Shaping a nanobody against a DUF1330 protein

The target is a DUF1330 domain-containing protein from Alphaproteobacteria. The site considered here is a mostly helical surface that mixes nonpolar and charged side chains.

Target sequence: MPAYMVILAEINDPAAFRCYALKAAKLITEFGGEYIVRGIGESECLEGDWPDTTRLVISKWPSMATARAFWHSEAYAEIKKLRQGNATVRVRLIEGIEDL

Starting nanobody sequence: ELQLVESGGGLVQAGGSLTVSCAASGRISSINLMGWSRQAPGKERELVAGILSNGYTVYADSVKGRFTISRDNAKNTLYLQMNSLKPEDTAMYYCAALEISSTSSGYYSSKWYWGQGTQVTVSG

All structures and outcomes here are computed rather than measured, so real binding may differ. Residues are numbered sequentially along each chain, not by an antibody scheme. Each trial mutates the parent, the best nanobody so far, and is compared with it.

Nanobody V58, in the CDR2 loop, rests against target A65, R68 and A69. Is V58→H predicted to be a help, a hindrance or neither for binding?

Result: A hindrance. No reliable binding arrangement emerges, perhaps because histidine is too large and polar for this alanine patch.

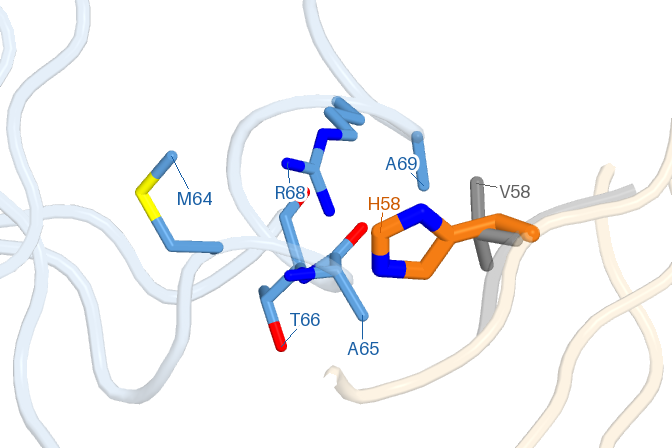
V58→H is overlaid on the parent's pose, with the old side chain gray, the new one orange, and target residues including A65, R68 and A69 blue. Here and below, any dashes link polar atoms that lie close in one sampled model; the text follows the consensus of the predictions, so the two can differ.

Nanobody L52, also in CDR2, packs against target A69, H72 and S73. Is predicted binding stronger or weaker with L52→F?

Result: Weaker. The nanobody's placement becomes uncertain. Phenylalanine is nonpolar too, but its rigid ring may not fit leucine's space.

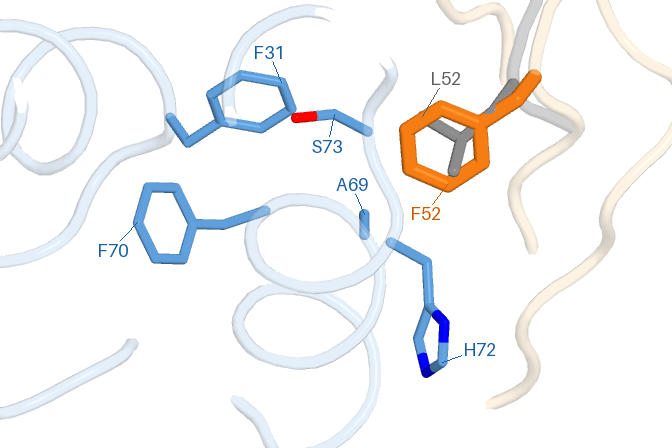
L52→F is overlaid on the parent's pose near target A69, H72 and S73.

In CDR2, N54 hydrogen-bonds to the backbone of target H72 and touches E74. Is modelled complex formation favoured or disfavoured by N54→D?

Result: Disfavoured. No convincing complex forms. Aspartate cannot donate a hydrogen bond as asparagine does, and E74 probably repels its charge.

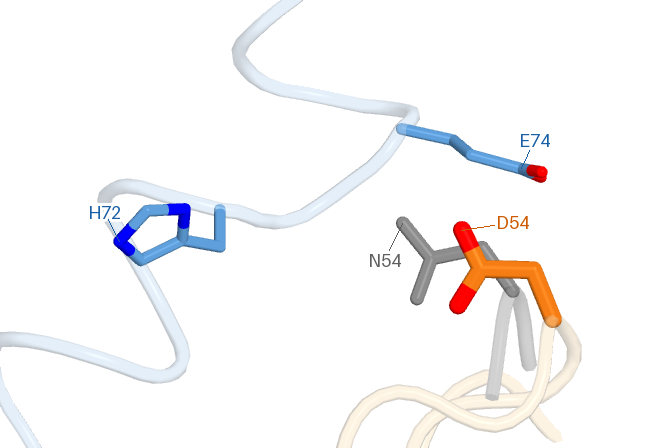
N54→D is overlaid on the parent's pose beside target H72 and E74.

Nanobody V58 lies on the helix bearing target A65, R68 and A69. Does V58→E improve complementarity?

Result: No, predicted binding worsens, and the pose is unreliable. Glutamate could pair with R68, but losing compact nonpolar packing likely matters more.

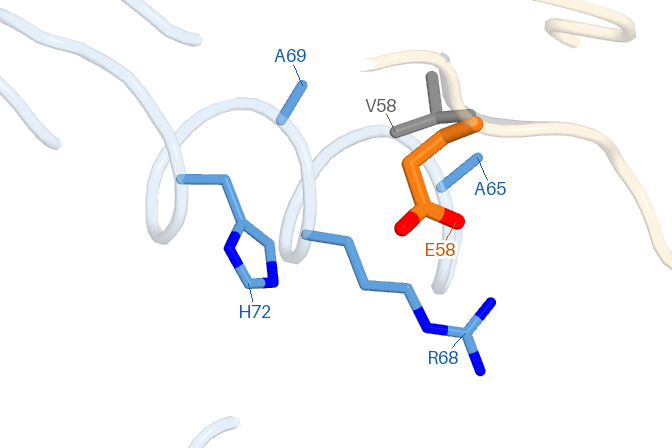
V58→E appears with target A65, R68 and A69.

In CDR1, L33 only grazes target A69. What is your verdict on L33→N: help, hindrance or neither?

Result: A predicted hindrance, leaving the docking uncertain. So light a contact hardly explains this, though leucine may support neighbouring binder residues.

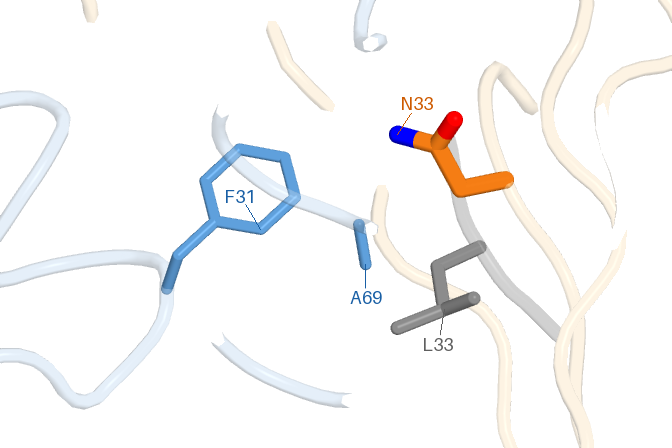
L33→N appears with target F31 and A69.

Nanobody L52 sits among target A69, H72 and S73. Which word suits the expected binding of L52→I, stronger or weaker?

Result: Weaker, with no dependable pose. Since both isoleucine and phenylalanine fall short, leucine's particular shape seems to count.

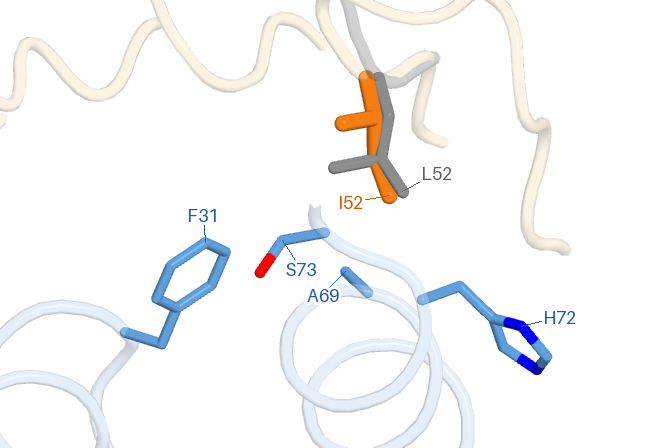
L52→I is shown near target A69, H72 and S73.

In CDR2, Y59 brushes target A65 and R68. Does Y59→M favour or disfavour the modelled complex?

Result: Neither; it fares about the same, and the parent stays. Methionine just reaches A65, suggesting that the ring contributes little here.

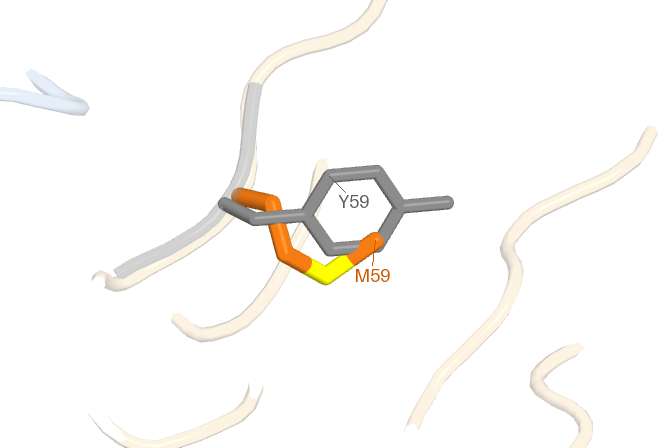
Y59→M is shown with no target residue close enough to draw.

The CDR2 residue Y56 both packs against target H72 and hydrogen-bonds to it. Does Y56→R improve the fit?

Result: No, computed binding worsens, and the placement is doubtful. Flexible, charged arginine probably cannot reproduce the ring's packing.

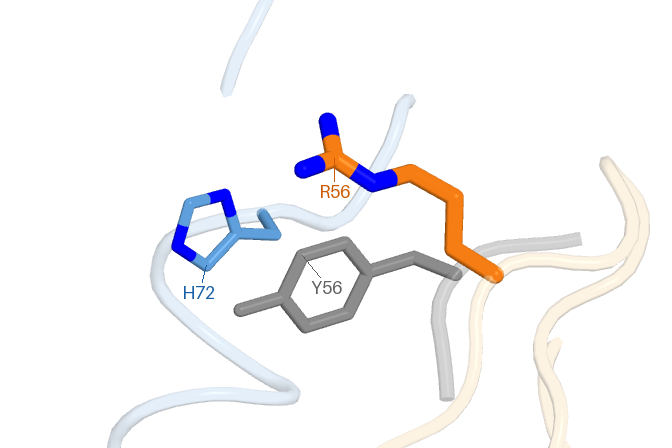
Y56→R is overlaid on the parent's pose beside target H72.

In CDR3, Y108 leans on target K26 and I79. Would you call Y108→W a help, a hindrance or neither?

Result: Neither, really; predicted binding is about equal, so tyrosine stays. Tryptophan keeps both contacts and adds target K23, but the extra reach brings no evident benefit.

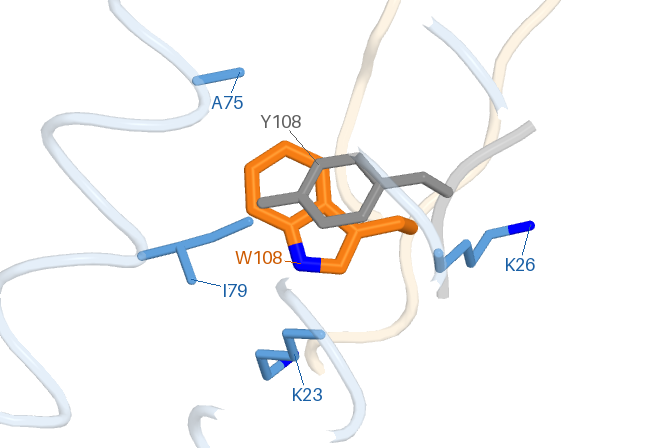
Y108→W appears with target K23, K26 and I79.

Nanobody Y56 meets target H72 through packing and a hydrogen bond. Is predicted binding stronger or weaker with Y56→T?

Result: Weaker, without a trustworthy pose. Threonine keeps a hydroxyl but is probably too short to deliver it to H72.

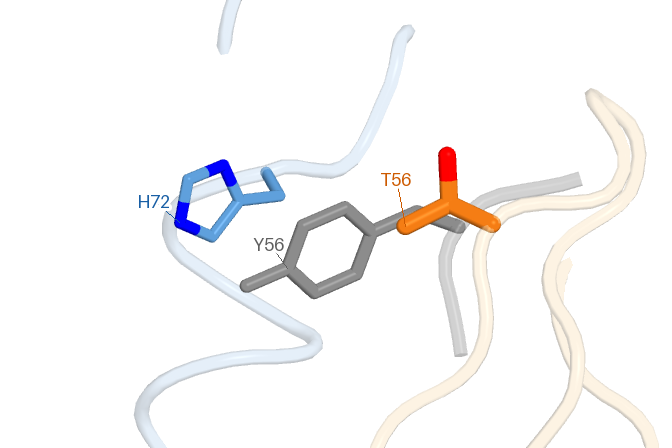
Y56→T is overlaid on the parent's pose next to target H72.

Nanobody N54 bonds to the backbone of target H72 and lies against E74. Is the complex favoured or disfavoured by N54→H?

Result: Disfavoured in the prediction, with no clear docking. Histidine can donate a hydrogen bond, but its ring may not match the small amide's geometry.

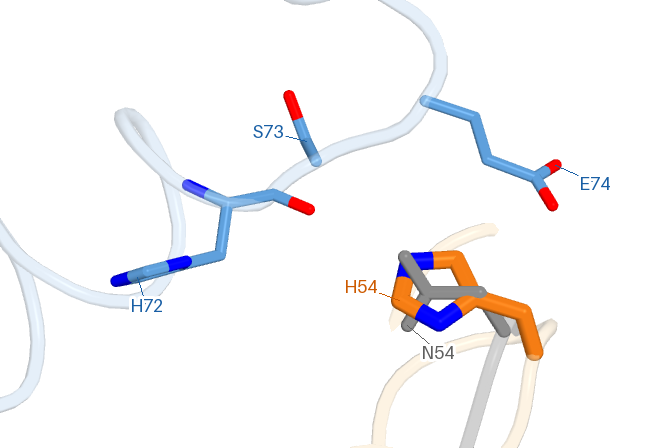
N54→H is overlaid on the parent's pose near target H72, S73 and E74.

In CDR1, N32 makes no consistent contact with the target. Does N32→F improve complementarity?

Result: No, expected binding worsens, and the arrangement is uncertain. No lost contact explains this; the bulky ring may crowd the interface or disturb the loop.

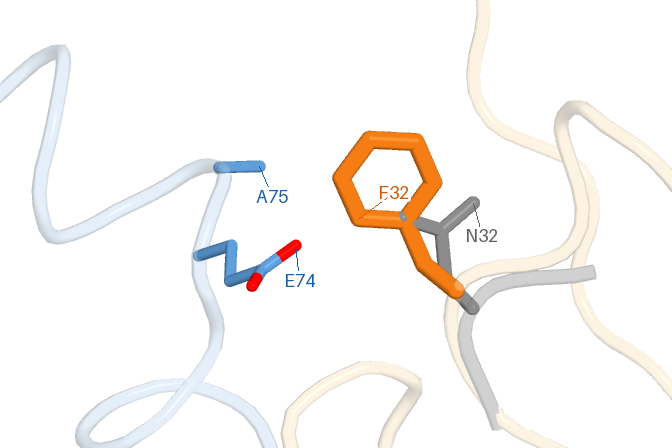
N32→F appears with target E74 and A75.

In CDR3, S102 has no regular partner on the target. Is S102→I a help, a hindrance or neither?

Result: A predicted help, and this variant becomes the parent. Isoleucine makes no lasting target contact at this stage either, so the contacts leave the gain unexplained.

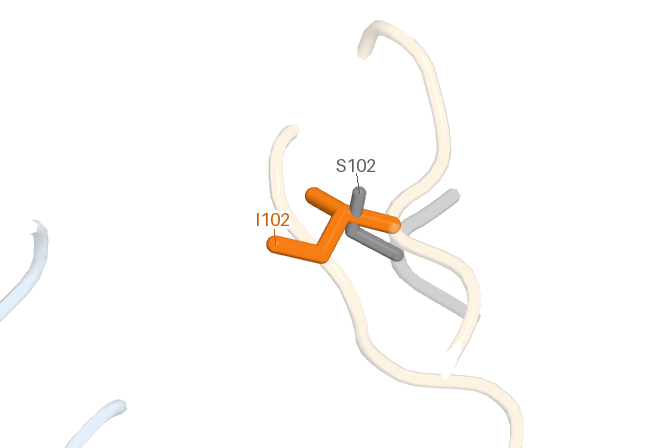
S102→I is shown with no target residue near enough to draw.

In the new parent, Y56 still packs and hydrogen-bonds with target H72. Is modelled binding stronger or weaker with Y56→Q?

Result: Much weaker, with no credible pose. Glutamine offers hydrogen bonding but lacks the aromatic face that H72 seems to need.

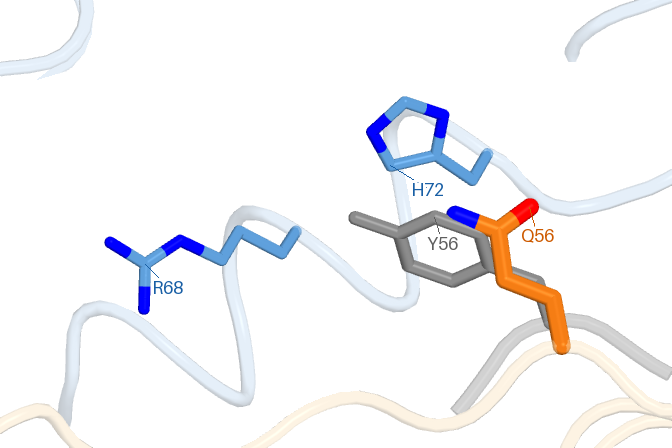
Y56→Q appears with target R68 and H72.

Y56→H puts a different ring at the same nanobody position, opposite target H72. Is complex formation favoured or disfavoured?

Result: Disfavoured, as modelled. Histidine keeps the packing but loses the hydrogen bond, probably through shorter reach. Target R68 gains a backbone hydrogen bond from nanobody Y59 and a salt bridge with nanobody D61, while nanobody V58 loses target A65. The gains apparently do not compensate.

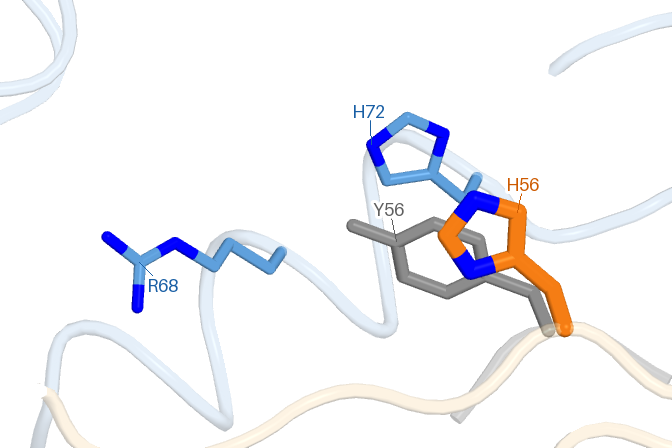
Y56→H is shown beside target R68 and H72.

Y56→N replaces the nanobody ring that meets target H72 with a small amide. Does it improve the fit?

Result: No, predicted binding worsens greatly, and the pose is unresolved. Asparagine has neither tyrosine's ring nor its reach, and both appear important.

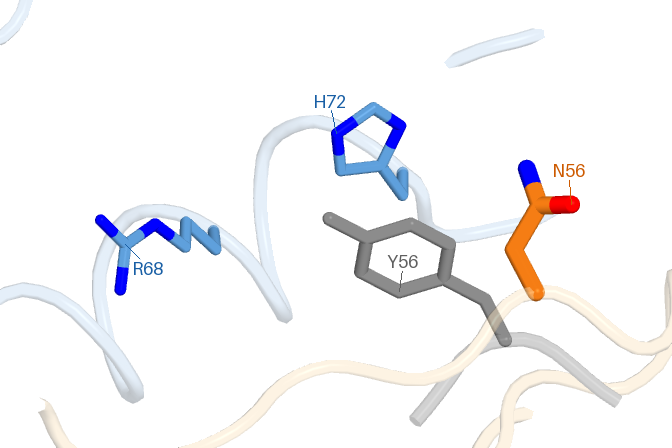
Y56→N is shown near target R68 and H72.

With I102 now in the parent, N54 still bonds to the backbone of target H72 and touches E74. Is N54→D a help, a hindrance or neither here?

Result: A large predicted hindrance, with no secure placement. The missing donor and the negative charge beside E74 remain the likely causes.

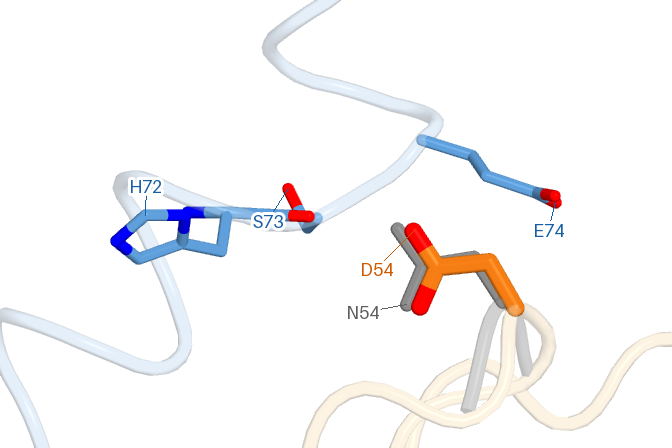
N54→D is overlaid on the parent's pose by target H72, S73 and E74.

Nanobody Y108 now packs against target K26, L27 and I79. Is predicted binding stronger or weaker with Y108→F?

Result: Much stronger, and the mutation is carried forward. Phenylalanine keeps those contacts, while nanobody N32 gains a hydrogen bond to the backbone of target A75 and nanobody I100 packs against that alanine. A wholly nonpolar ring may settle here better than tyrosine or tryptophan, which each carry a polar group.

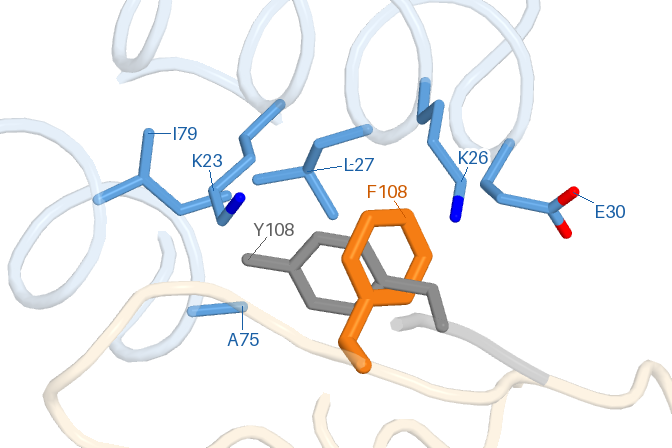
Y108→F appears with target K26, L27, A75 and I79.

In CDR3, Y107 makes only glancing contact with target K23. Is the modelled complex favoured or disfavoured by Y107→D?

Result: Favoured, and the mutation is kept. Aspartate forms a salt bridge with K23, likely a better use of this position than a loosely engaged ring.

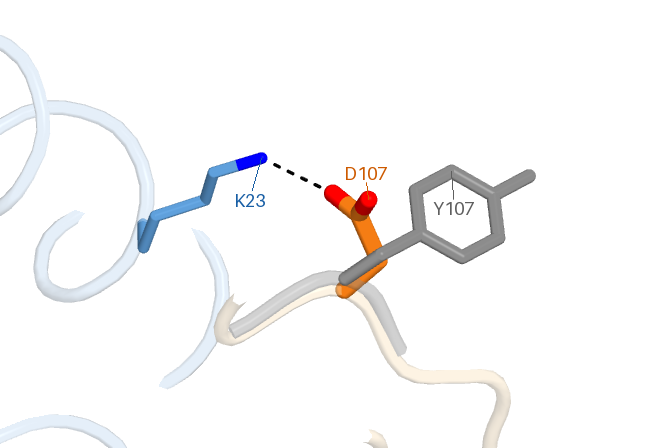
Y107→D is shown beside target K23.

The best design overall combines S102→I, Y108→F and Y107→D, and its predicted binding is far better than that of the starting nanobody.

Final sequence: ELQLVESGGGLVQAGGSLTVSCAASGRISSINLMGWSRQAPGKERELVAGILSNGYTVYADSVKGRFTISRDNAKNTLYLQMNSLKPEDTAMYYCAALEISITSSGDFSSKWYWGQGTQVTVSG

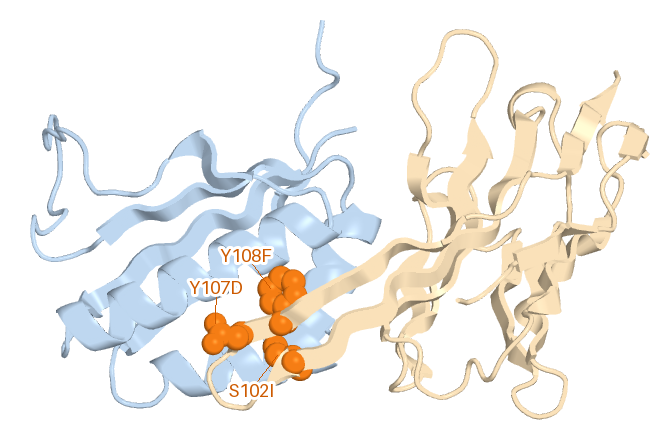
The final complex shows the target in pale blue and the nanobody in pale orange, with the side chains changed from the start as orange spheres.

Against this target, the predictions favour a closely fitted CDR2: leucine at 52 and compact valine at 58 around target A69, a small neutral hydrogen-bond donor at 54 for the backbone of target H72, and tyrosine at 56 to both pack and bond with that histidine. In CDR1, they prefer asparagine at 32 and leucine at 33, which finally rests on target F31 and A69.

In CDR3, they favour nonpolar packing with a matched charge alongside. In the final model, nanobody I102 lies against target A75, E78 and I79, nanobody F108 meets target K26, L27 and E30, and nanobody D107 pairs with target K23. The binder's L98 and I100 cover target F31, and its S110 and W112 hydrogen-bond to target E30, although no trial tests these positions.

The predictions argue against reshaping nanobody position 52, placing an acid or a ring at 54, giving up tyrosine at 56, or putting larger polar side chains at 58. Even a chemically similar replacement can be costly where the modelled fit is already close.